# Side-chain chemistry of a nanobody against a Rho guanine nucleotide exchange factor

A site built largely from β-strands, with charged, polar and hydrophobic side chains close together, poses a problem of matching. A binder must cover nonpolar surface without burying charges or hydrogen-bonding groups that lack partners. Here the target was an *Anaerovibrio* Rho guanine nucleotide exchange factor, possibly a single domain of it, and the binder was a nanobody. All structures and binding effects are model predictions, and experiments might show otherwise.

Target sequence: MYKVKVVTSGFQKDLKGKREKVAHLAEGQYHFRNNKHYVKYNDSDLDKENVIATTIKTDGGKLTIFRRGAVDTEMIFLHGEMTHTSYHTPYGPMELEINTRQLEINMDEVGGQGEIDLFYDLAVNGSPVGEYELHIKISNAGK

Starting nanobody: QVQLQESGGGLVQPGGSLRLSCAASGTTSGGAFMGWYRQAPGKERELVASIFIDGSKKYAESVEGRFTISRDNVKNTLYLQMNSLKPEDTAMYYCRDRVSNSWGQGTQVTVSS

Modelled complex:
């Protein structure tokens, strides 16, 4: 178990194809267990009242991202594959279709370090909503 | 079928704050894919902030650190907290649901002394 810094940056194309960059830095914890990498960290609003607990889980080929907040989500990514997820939300049932165009996972089993690069398309209840990039960098913060 | 109604705009002095609300009603799968846009006179509509179902938030560079997007999933309401307002933030602000490609009618924000 290591304390880590988690840097995430995301890109999303709008209707005009313009990429909008977002970056986020968090402190979290890294675990390696049963041949899987786990990274856990929290996001919060500026006022600290809306905490979203995030767990990144991967075996090096499959990436699963869990988020726990006002809406719990689970997104599953497999390079070159389409995955489907359904769950209940305050907005009713939601069907996610995730087309993983590219997934690269480079995790250091010993050091609590790694890099994940992900490119995917998302559709919700059959309606395309966009193309997304997610880049995650994990570095040892000591201890 | 999605209806979006913005509120909370008004006249405020530079350095002031406002909180915009967007009430969504009707059938939406898209409370998770909503955002705030703005349009100043003579300019194109631009993204201000958006939120994704996994909790990811995106901000235009010009508002980062000053504006905060948030969502109340129980009330199906999207918020934009705007702090340290500047005259260049003067615009009509619109709520959008990306899944249905629905827009609200907008709420005017005017930052002037």
């Amino acid at each position: 178990m290591y304390k880590v810094k988690v840097v995430t940056s995301g890109f999303q194309k709008d209707l005009k194809g313009k990429r909008e960059k977002v970056a986020h830095l968090a402190e979290g914890q890294y675990h390696f267990r049963n041949n899987k990498h786990y990274v856990k960290y929290n996001d919060s609003d500026l006022d600290k009242e809306n905490v979203i607990a995030t767990t990144i889980k991967t075996d090096g080929g499959k990436l699963t991202i869990f988020r726990r907040g006002a809406v719990d989500t689970e997104m599953i990514f497999l390079h070159g594959e389409m995955t489907h997820t359904s769950y209940h939300t305050p907005y009713g049932p939601m069907e996610l279709e995730i087309n993983t165009r590219q997934l690269e996972i480079n995790m250091d089993e010993v050091g609590g370090q790694g890099e994940i690069d992900l490119f995917y398309d998302l559709a919700v209840n059959g309606s395309p909503v966009g193309e997304y990039e997610l880049h995650i960098k994990i570095s040892n913060a000591g201890k | 079928q999605v209806q979006l109604q913005e509120s909370g705009g008004g006249l405020v002095q530079p350095g002031g704050s406002l909180r915009l609300s967007c009430a969504a009603s009707g059938t939406t799968s898209g409370g998770a894919f909503m955002g705030w846009y703005r349009q100043a006179p003579g300019k194109e509509r631009e993204l201000v902030a958006s939120i994704f179902i996994d909790g990811s938030k995106k901000y235009a560079e010009s508002v980062e650190g000053r504006f905060t997007i948030s969502r109340d999933n129980v009330k199906n309401t999207l918020y934009l907290q705007m702090n340290s307002l500047k005259p260049e933030d003067t615009a009509m602000y619109y709520c959008r649901d990306r899944v249905s490609n629905s827009w609200g009618q907008g709420t005017q924000v005017t930052v002037s002394s």

Residues are numbered sequentially along each chain, not by an antibody scheme. Every mutation was made in the nanobody, on the best design so far, called the working design.

## K57L/R96V

Replacing basic residues in CDR2 and CDR3 with aliphatic ones ranked lower than the start. Neither sequence could be placed reliably on the target, so no contacts explained the difference.

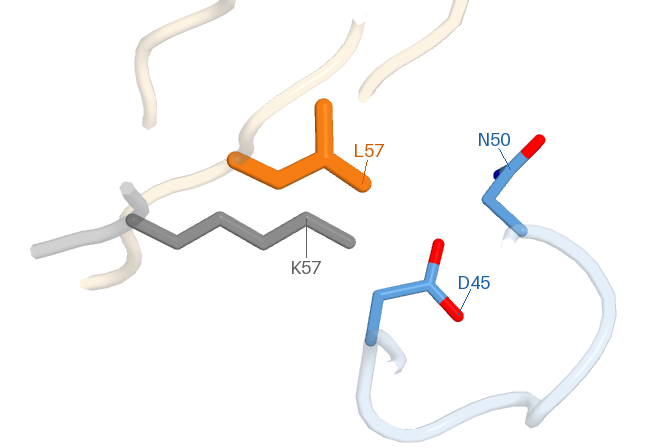
K57L near target Asp45 and Asn50, with the old side chain gray, the new one orange and target residues blue. Each close-up shows one of several predicted models, with close polar atoms joined by dashes; the text goes by what most predictions agree on, which may be fewer bonds.

## S50A/D54Q

This CDR2 variant also ranked lower. It removed a hydroxyl and a negative charge, and the binding mode remained undefined.

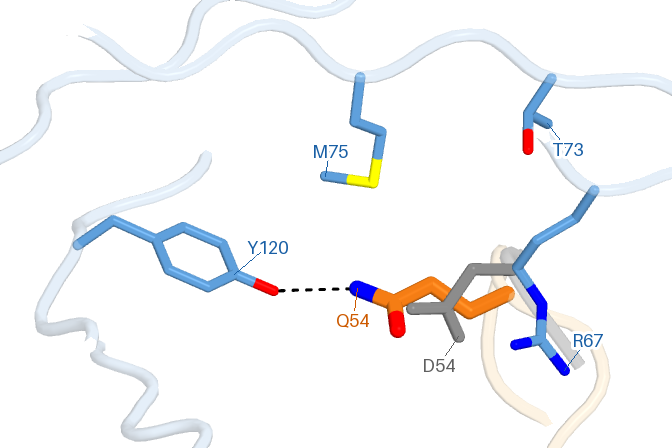
D54Q with target Arg67, Thr73, Met75 and Tyr120.

## I53R/R98E

A positive charge in CDR2, combined with a charge reversal in CDR3, lowered the ranking. No dependable complex emerged to show why.

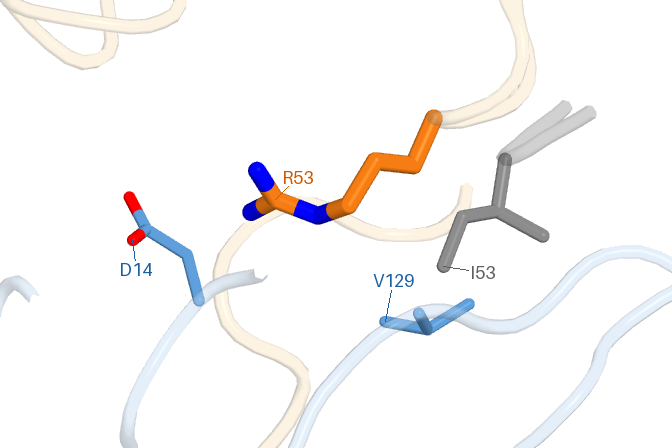
I53R with target Asp14 and Val129, the old binder superposed on the new pose.

## G31E/I53F/R98H

With one mutation in each CDR, this variant ranked below the start. Its orientation was uncertain, and the three effects could not be separated.

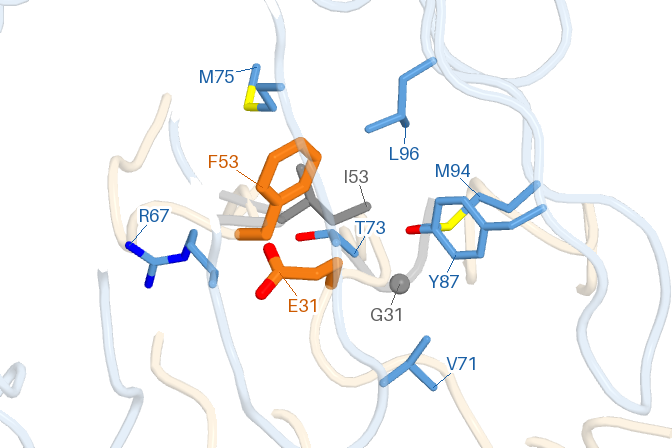
I53F and G31E with target residues including Arg67, Tyr87 and Met94.

## S29R/G31V/D54N

Enlarging two CDR1 residues while neutralizing Asp54 in CDR2 ranked lower, again without an interpretable interface.

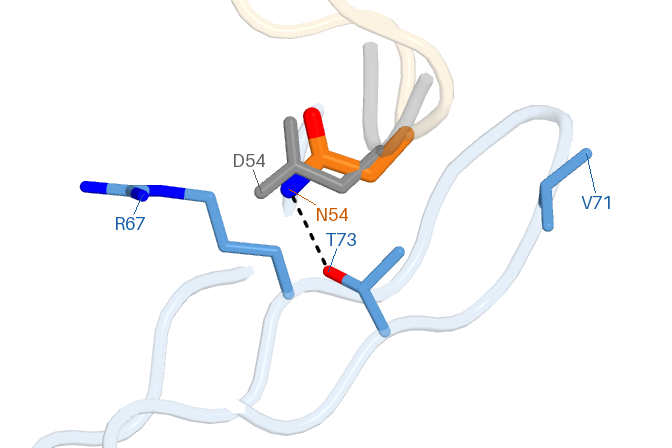
D54N with target Arg67, Val71 and Thr73, the old binder superposed on the new pose.

## S50N/K57Y

An amide and an aromatic ring in CDR2 gave a lower rank. Both can form hydrogen bonds, but no partners could be assigned.

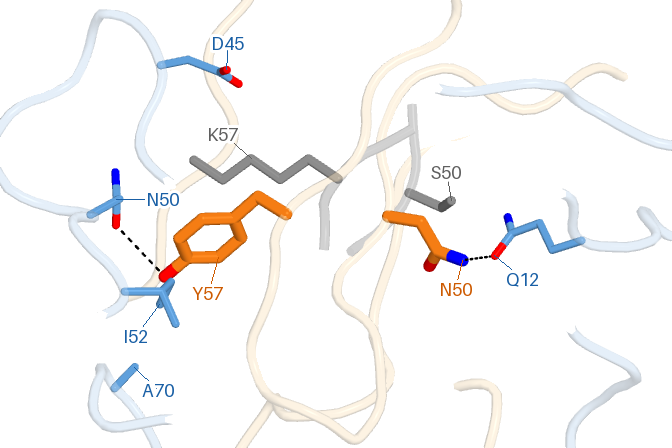
K57Y and S50N with target residues including Gln12, Asp45 and Asn50.

## S56A/R96P/R98Y

This variant, which trimmed a CDR2 serine and removed both CDR3 arginines, ranked lower. Its placement was unresolved, and the start remained the working design.

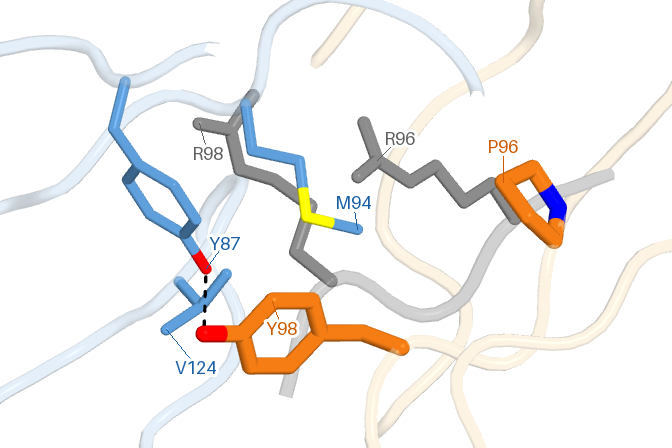
R98Y and R96P with target Tyr87, Met94 and Val124, the old binder superposed on the new pose.

## I53F/K57R

This CDR2 pair ranked higher and became the working design. A credible pose appeared, with Phe53 against target Thr73, Tyr87, Tyr91, Met94 and Leu96, a largely nonpolar patch suited to an aromatic ring. Arg57 formed a salt bridge with target Asp45 and lay against Asn50. Either could have helped, although I53F had not sufficed alongside G31E/R98H.

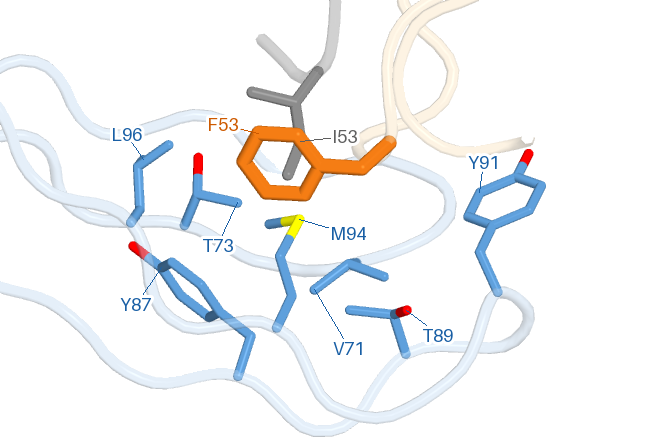
I53F with target residues including Tyr87, Tyr91, Met94 and Leu96.

## F53Y/D54N

Two conservative CDR2 mutations ranked far lower, and the pose became unreliable. Phe53 had occupied the nonpolar patch, while Asp54 had paired with target Arg67 and made a backbone hydrogen bond with Ala70. The added hydroxyl, the lost charge or both may have been responsible.

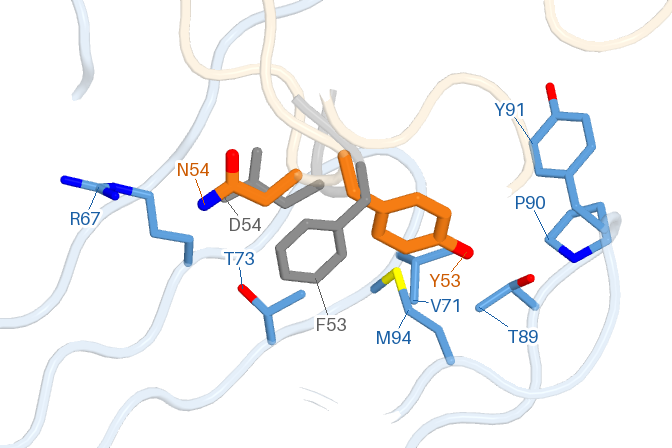
F53Y and D54N with target residues including Arg67, Thr73 and Met94.

## S56A/K58Y

The ranking rose greatly with these CDR2 mutations, and both were kept. Lys58 had touched target Val22 but sat near the like charge of Arg67. Tyr58 covered target Val22, His24 and Leu134, plausibly exchanging repulsion for broader packing. Ala56 rested on Arg67, which Ser56 had only grazed. Nanobody Ser50 also gained a hydrogen bond to target Gln12, and Tyr59 a backbone one to Ala23, although a few contacts elsewhere were lost. Neither mutation was tested alone.

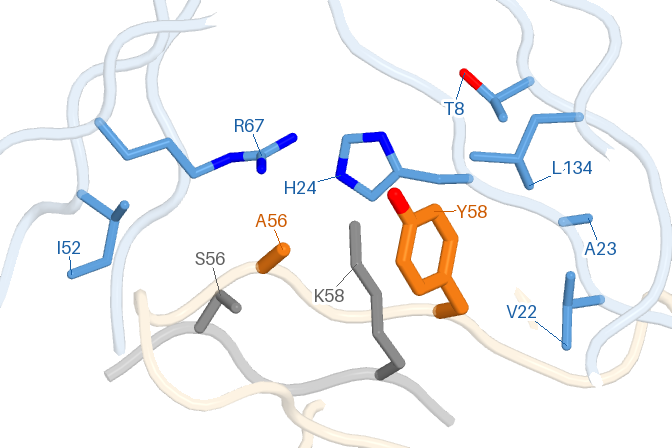
K58Y and S56A with target residues including Val22, His24, Arg67 and Leu134.

## A32V/F52Y

This CDR1 and CDR2 variant ranked about level with the working design and was not kept. Val32 reached target Met94, whereas Ala32 had only brushed Tyr87. Tyr52 retained the phenylalanine's contact with target Tyr132 and added a hydrogen bond to Gln12. The extra contacts brought no evident predicted benefit.

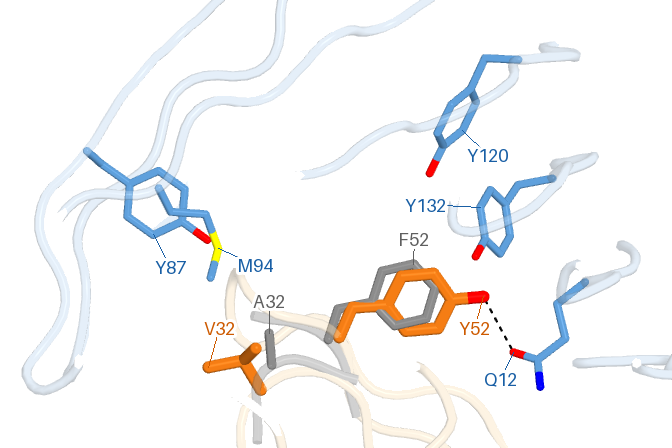
F52Y and A32V with target residues including Gln12, Met94 and Tyr132.

## F53Y/G55S

These CDR2 mutations ranked far lower. Phe53 had contacted target Thr73, Met75, Tyr87 and Leu96, but Tyr53 kept only Thr73. Ser55 pressed on target Ile52, which glycine had scarcely reached. The pose shifted, and nanobody Tyr37 lost its hydrogen bond to target Glu20. Both Tyr53 variants had thus fared badly, suggesting that the patch disfavors a hydroxyl there, though each carried a second mutation.

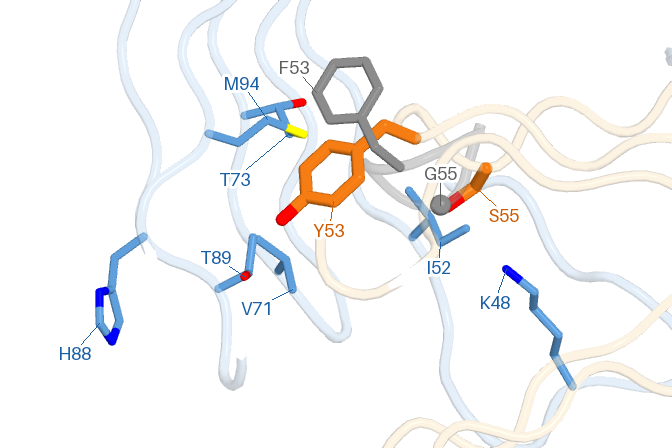
F53Y and G55S with target residues including Ile52, Thr73 and Met94.

## F53L/R98Y

A leucine in CDR2 with a tyrosine in CDR3 ranked lower. Leu53 stayed on target Thr73 and Leu96 and reached Met94, but lost Met75 and Tyr87. Tyr98 lay against target Val129, giving up the arginine's hydrogen bond to Tyr132. Because the pose differed, neither local change could be blamed.

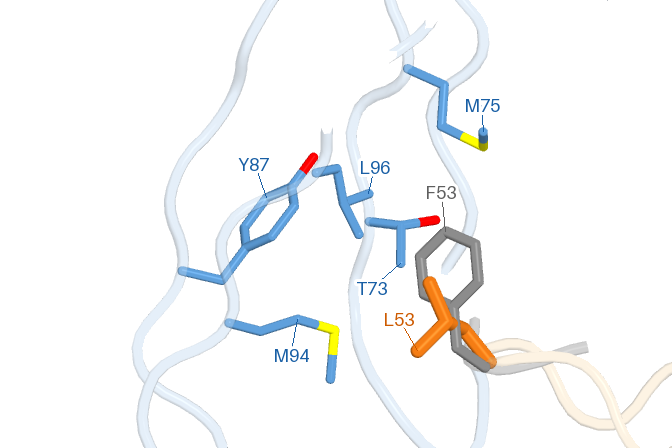
F53L with target Thr73, Met75, Tyr87, Met94 and Leu96.

## F33W/Y59N

Ranking higher, this variant became the working design. In CDR1, Phe33 had contacted target Leu122, Val124 and Val129. Trp33 spanned Gln12, Val129, Gly130 and Tyr132 and hydrogen-bonded to Tyr132, while nanobody Phe52 moved from Tyr132 onto Leu96, Leu122 and Val124. In CDR2, Asn59 preserved the backbone bond to target Ala23. The indole, offering both a broad face and a hydrogen-bond donor, was the likelier contributor, but was not isolated.

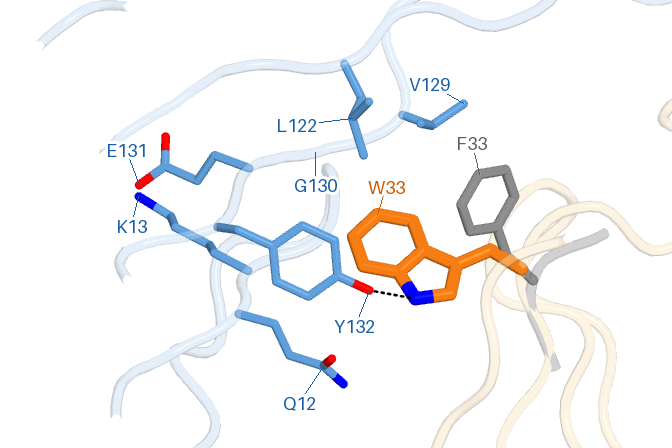
F33W with target residues including Gln12, Val129, Gly130 and Tyr132.

## D54R/R96G

The rank fell steeply for this CDR2 and CDR3 pair, and no trustworthy pose remained. Asp54 had formed a salt bridge with target Arg67, and Arg96 another with target Asp14. Both pairings were removed, and Arg54 would probably have faced a like charge.

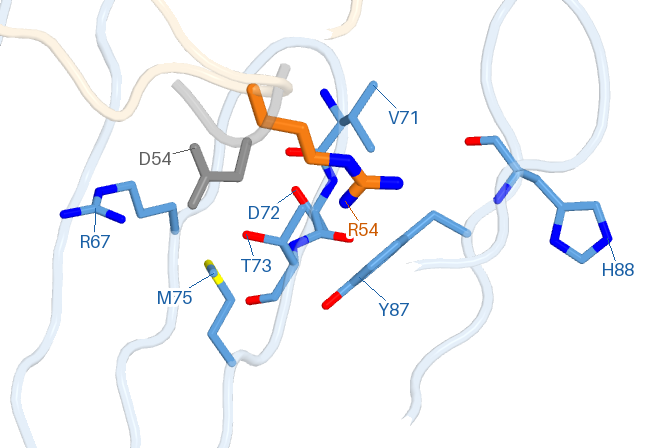
D54R with target residues including Arg67 and Thr73, the variant superposed on the earlier design's pose.

## G55N/N101Q

This variant ranked lower. In CDR2, Asn55 packed against target Ile52, where glycine had made only glancing contact. In CDR3, Asn101 had rested on target Lys16, whereas Gln101 merely skimmed Asp14, Leu15 and Lys16. Together with the Ser55 variant, this hinted that the loop prefers the smallness or flexibility of glycine, although neither comparison isolated it.

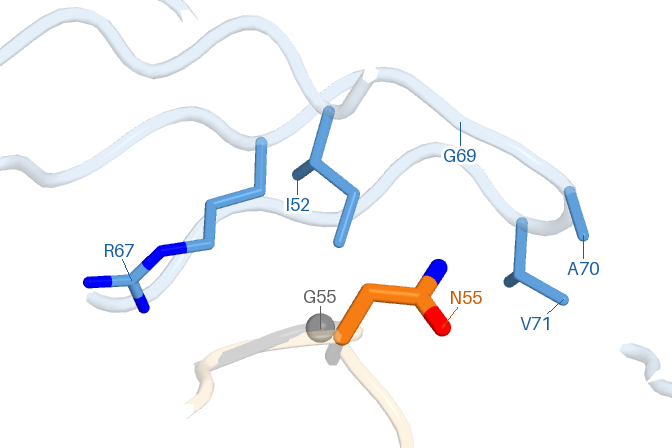
G55N with target residues including Ile52 and Arg67.

## F52L/F53I/D54S

Three adjacent CDR2 mutations ranked higher and were kept. Leu52 contacted target Leu122 and Tyr132 in place of Leu96, Leu122 and Val124. Ile53, the starting residue, retained only Tyr87 from the phenylalanine's patch. Ser54 gave up the salt bridge with target Arg67, but made a hydrogen bond involving backbone with Thr73 and packed on Thr73 and Met75. Smaller side chains may have let the loop seat differently, though the contacts do not fully explain the gain. Neither Phe53 nor Asp54 was indispensable in this setting.

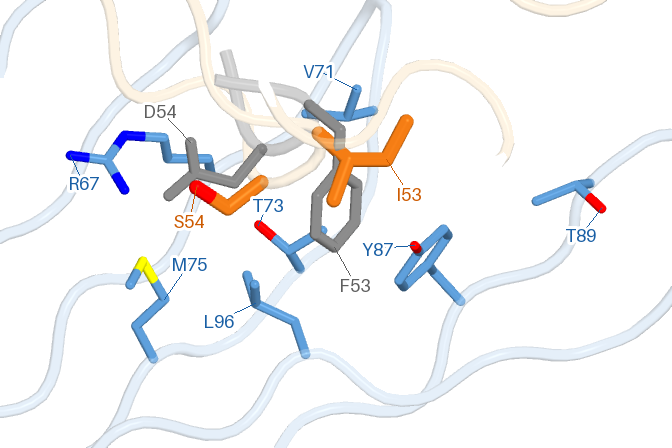
F53I and D54S with target residues including Arg67, Thr73, Met75 and Tyr87.

## The resulting design and what the target favors

The best design carried F33W/F52L/D54S/S56A/K57R/K58Y/Y59N. It ranked far higher than the start, and its interface was predicted with confidence.

Final nanobody: QVQLQESGGGLVQPGGSLRLSCAASGTTSGGAWMGWYRQAPGKERELVASILISGARYNAESVEGRFTISRDNVKNTLYLQMNSLKPEDTAMYYCRDRVSNSWGQGTQVTVSS

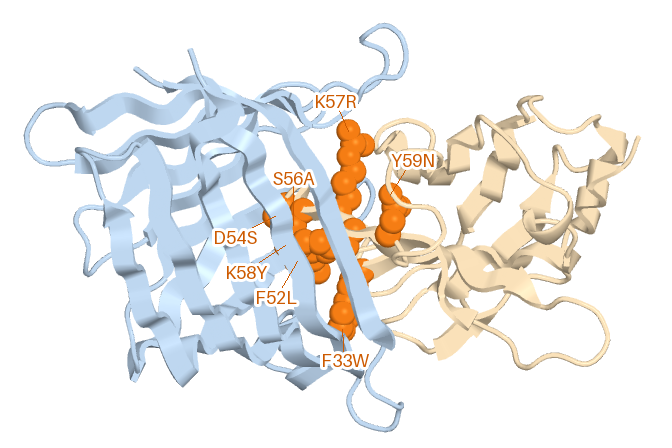
The final complex, with the target pale blue, the binder pale orange and side chains that differ from the start as orange spheres.

The predictions favor an interface centered on CDR2 and supported by a large aromatic residue in CDR1. Nanobody Trp33 and the aliphatic Leu52 shared the target surface around Leu122 and Tyr132, while Tyr58 covered Val22, His24, Tyr132 and Leu134. Position 53 suited a nonpolar residue against target Tyr87, either phenylalanine or isoleucine depending on its neighbors. Small residues were favored at 54 to 56, with serine or aspartate at 54.

Charged and polar partners surrounded this core. Nanobody Arg57, Arg96, Arg98, Arg19 and Glu61 paired with target Asp43, Asp14, Glu20, Glu49 and Lys21, respectively. Nanobody Ser50 hydrogen-bonded to target Gln12, and the backbone of Asn59 to Ala23. The framework pairings were never varied.

The predictions argue against positive charge near target Arg67, tyrosine at nanobody position 53, replacement of Gly55 and removal of the CDR3 arginines. Since every variant combined mutations, these preferences are inferences rather than the established effects of single residues.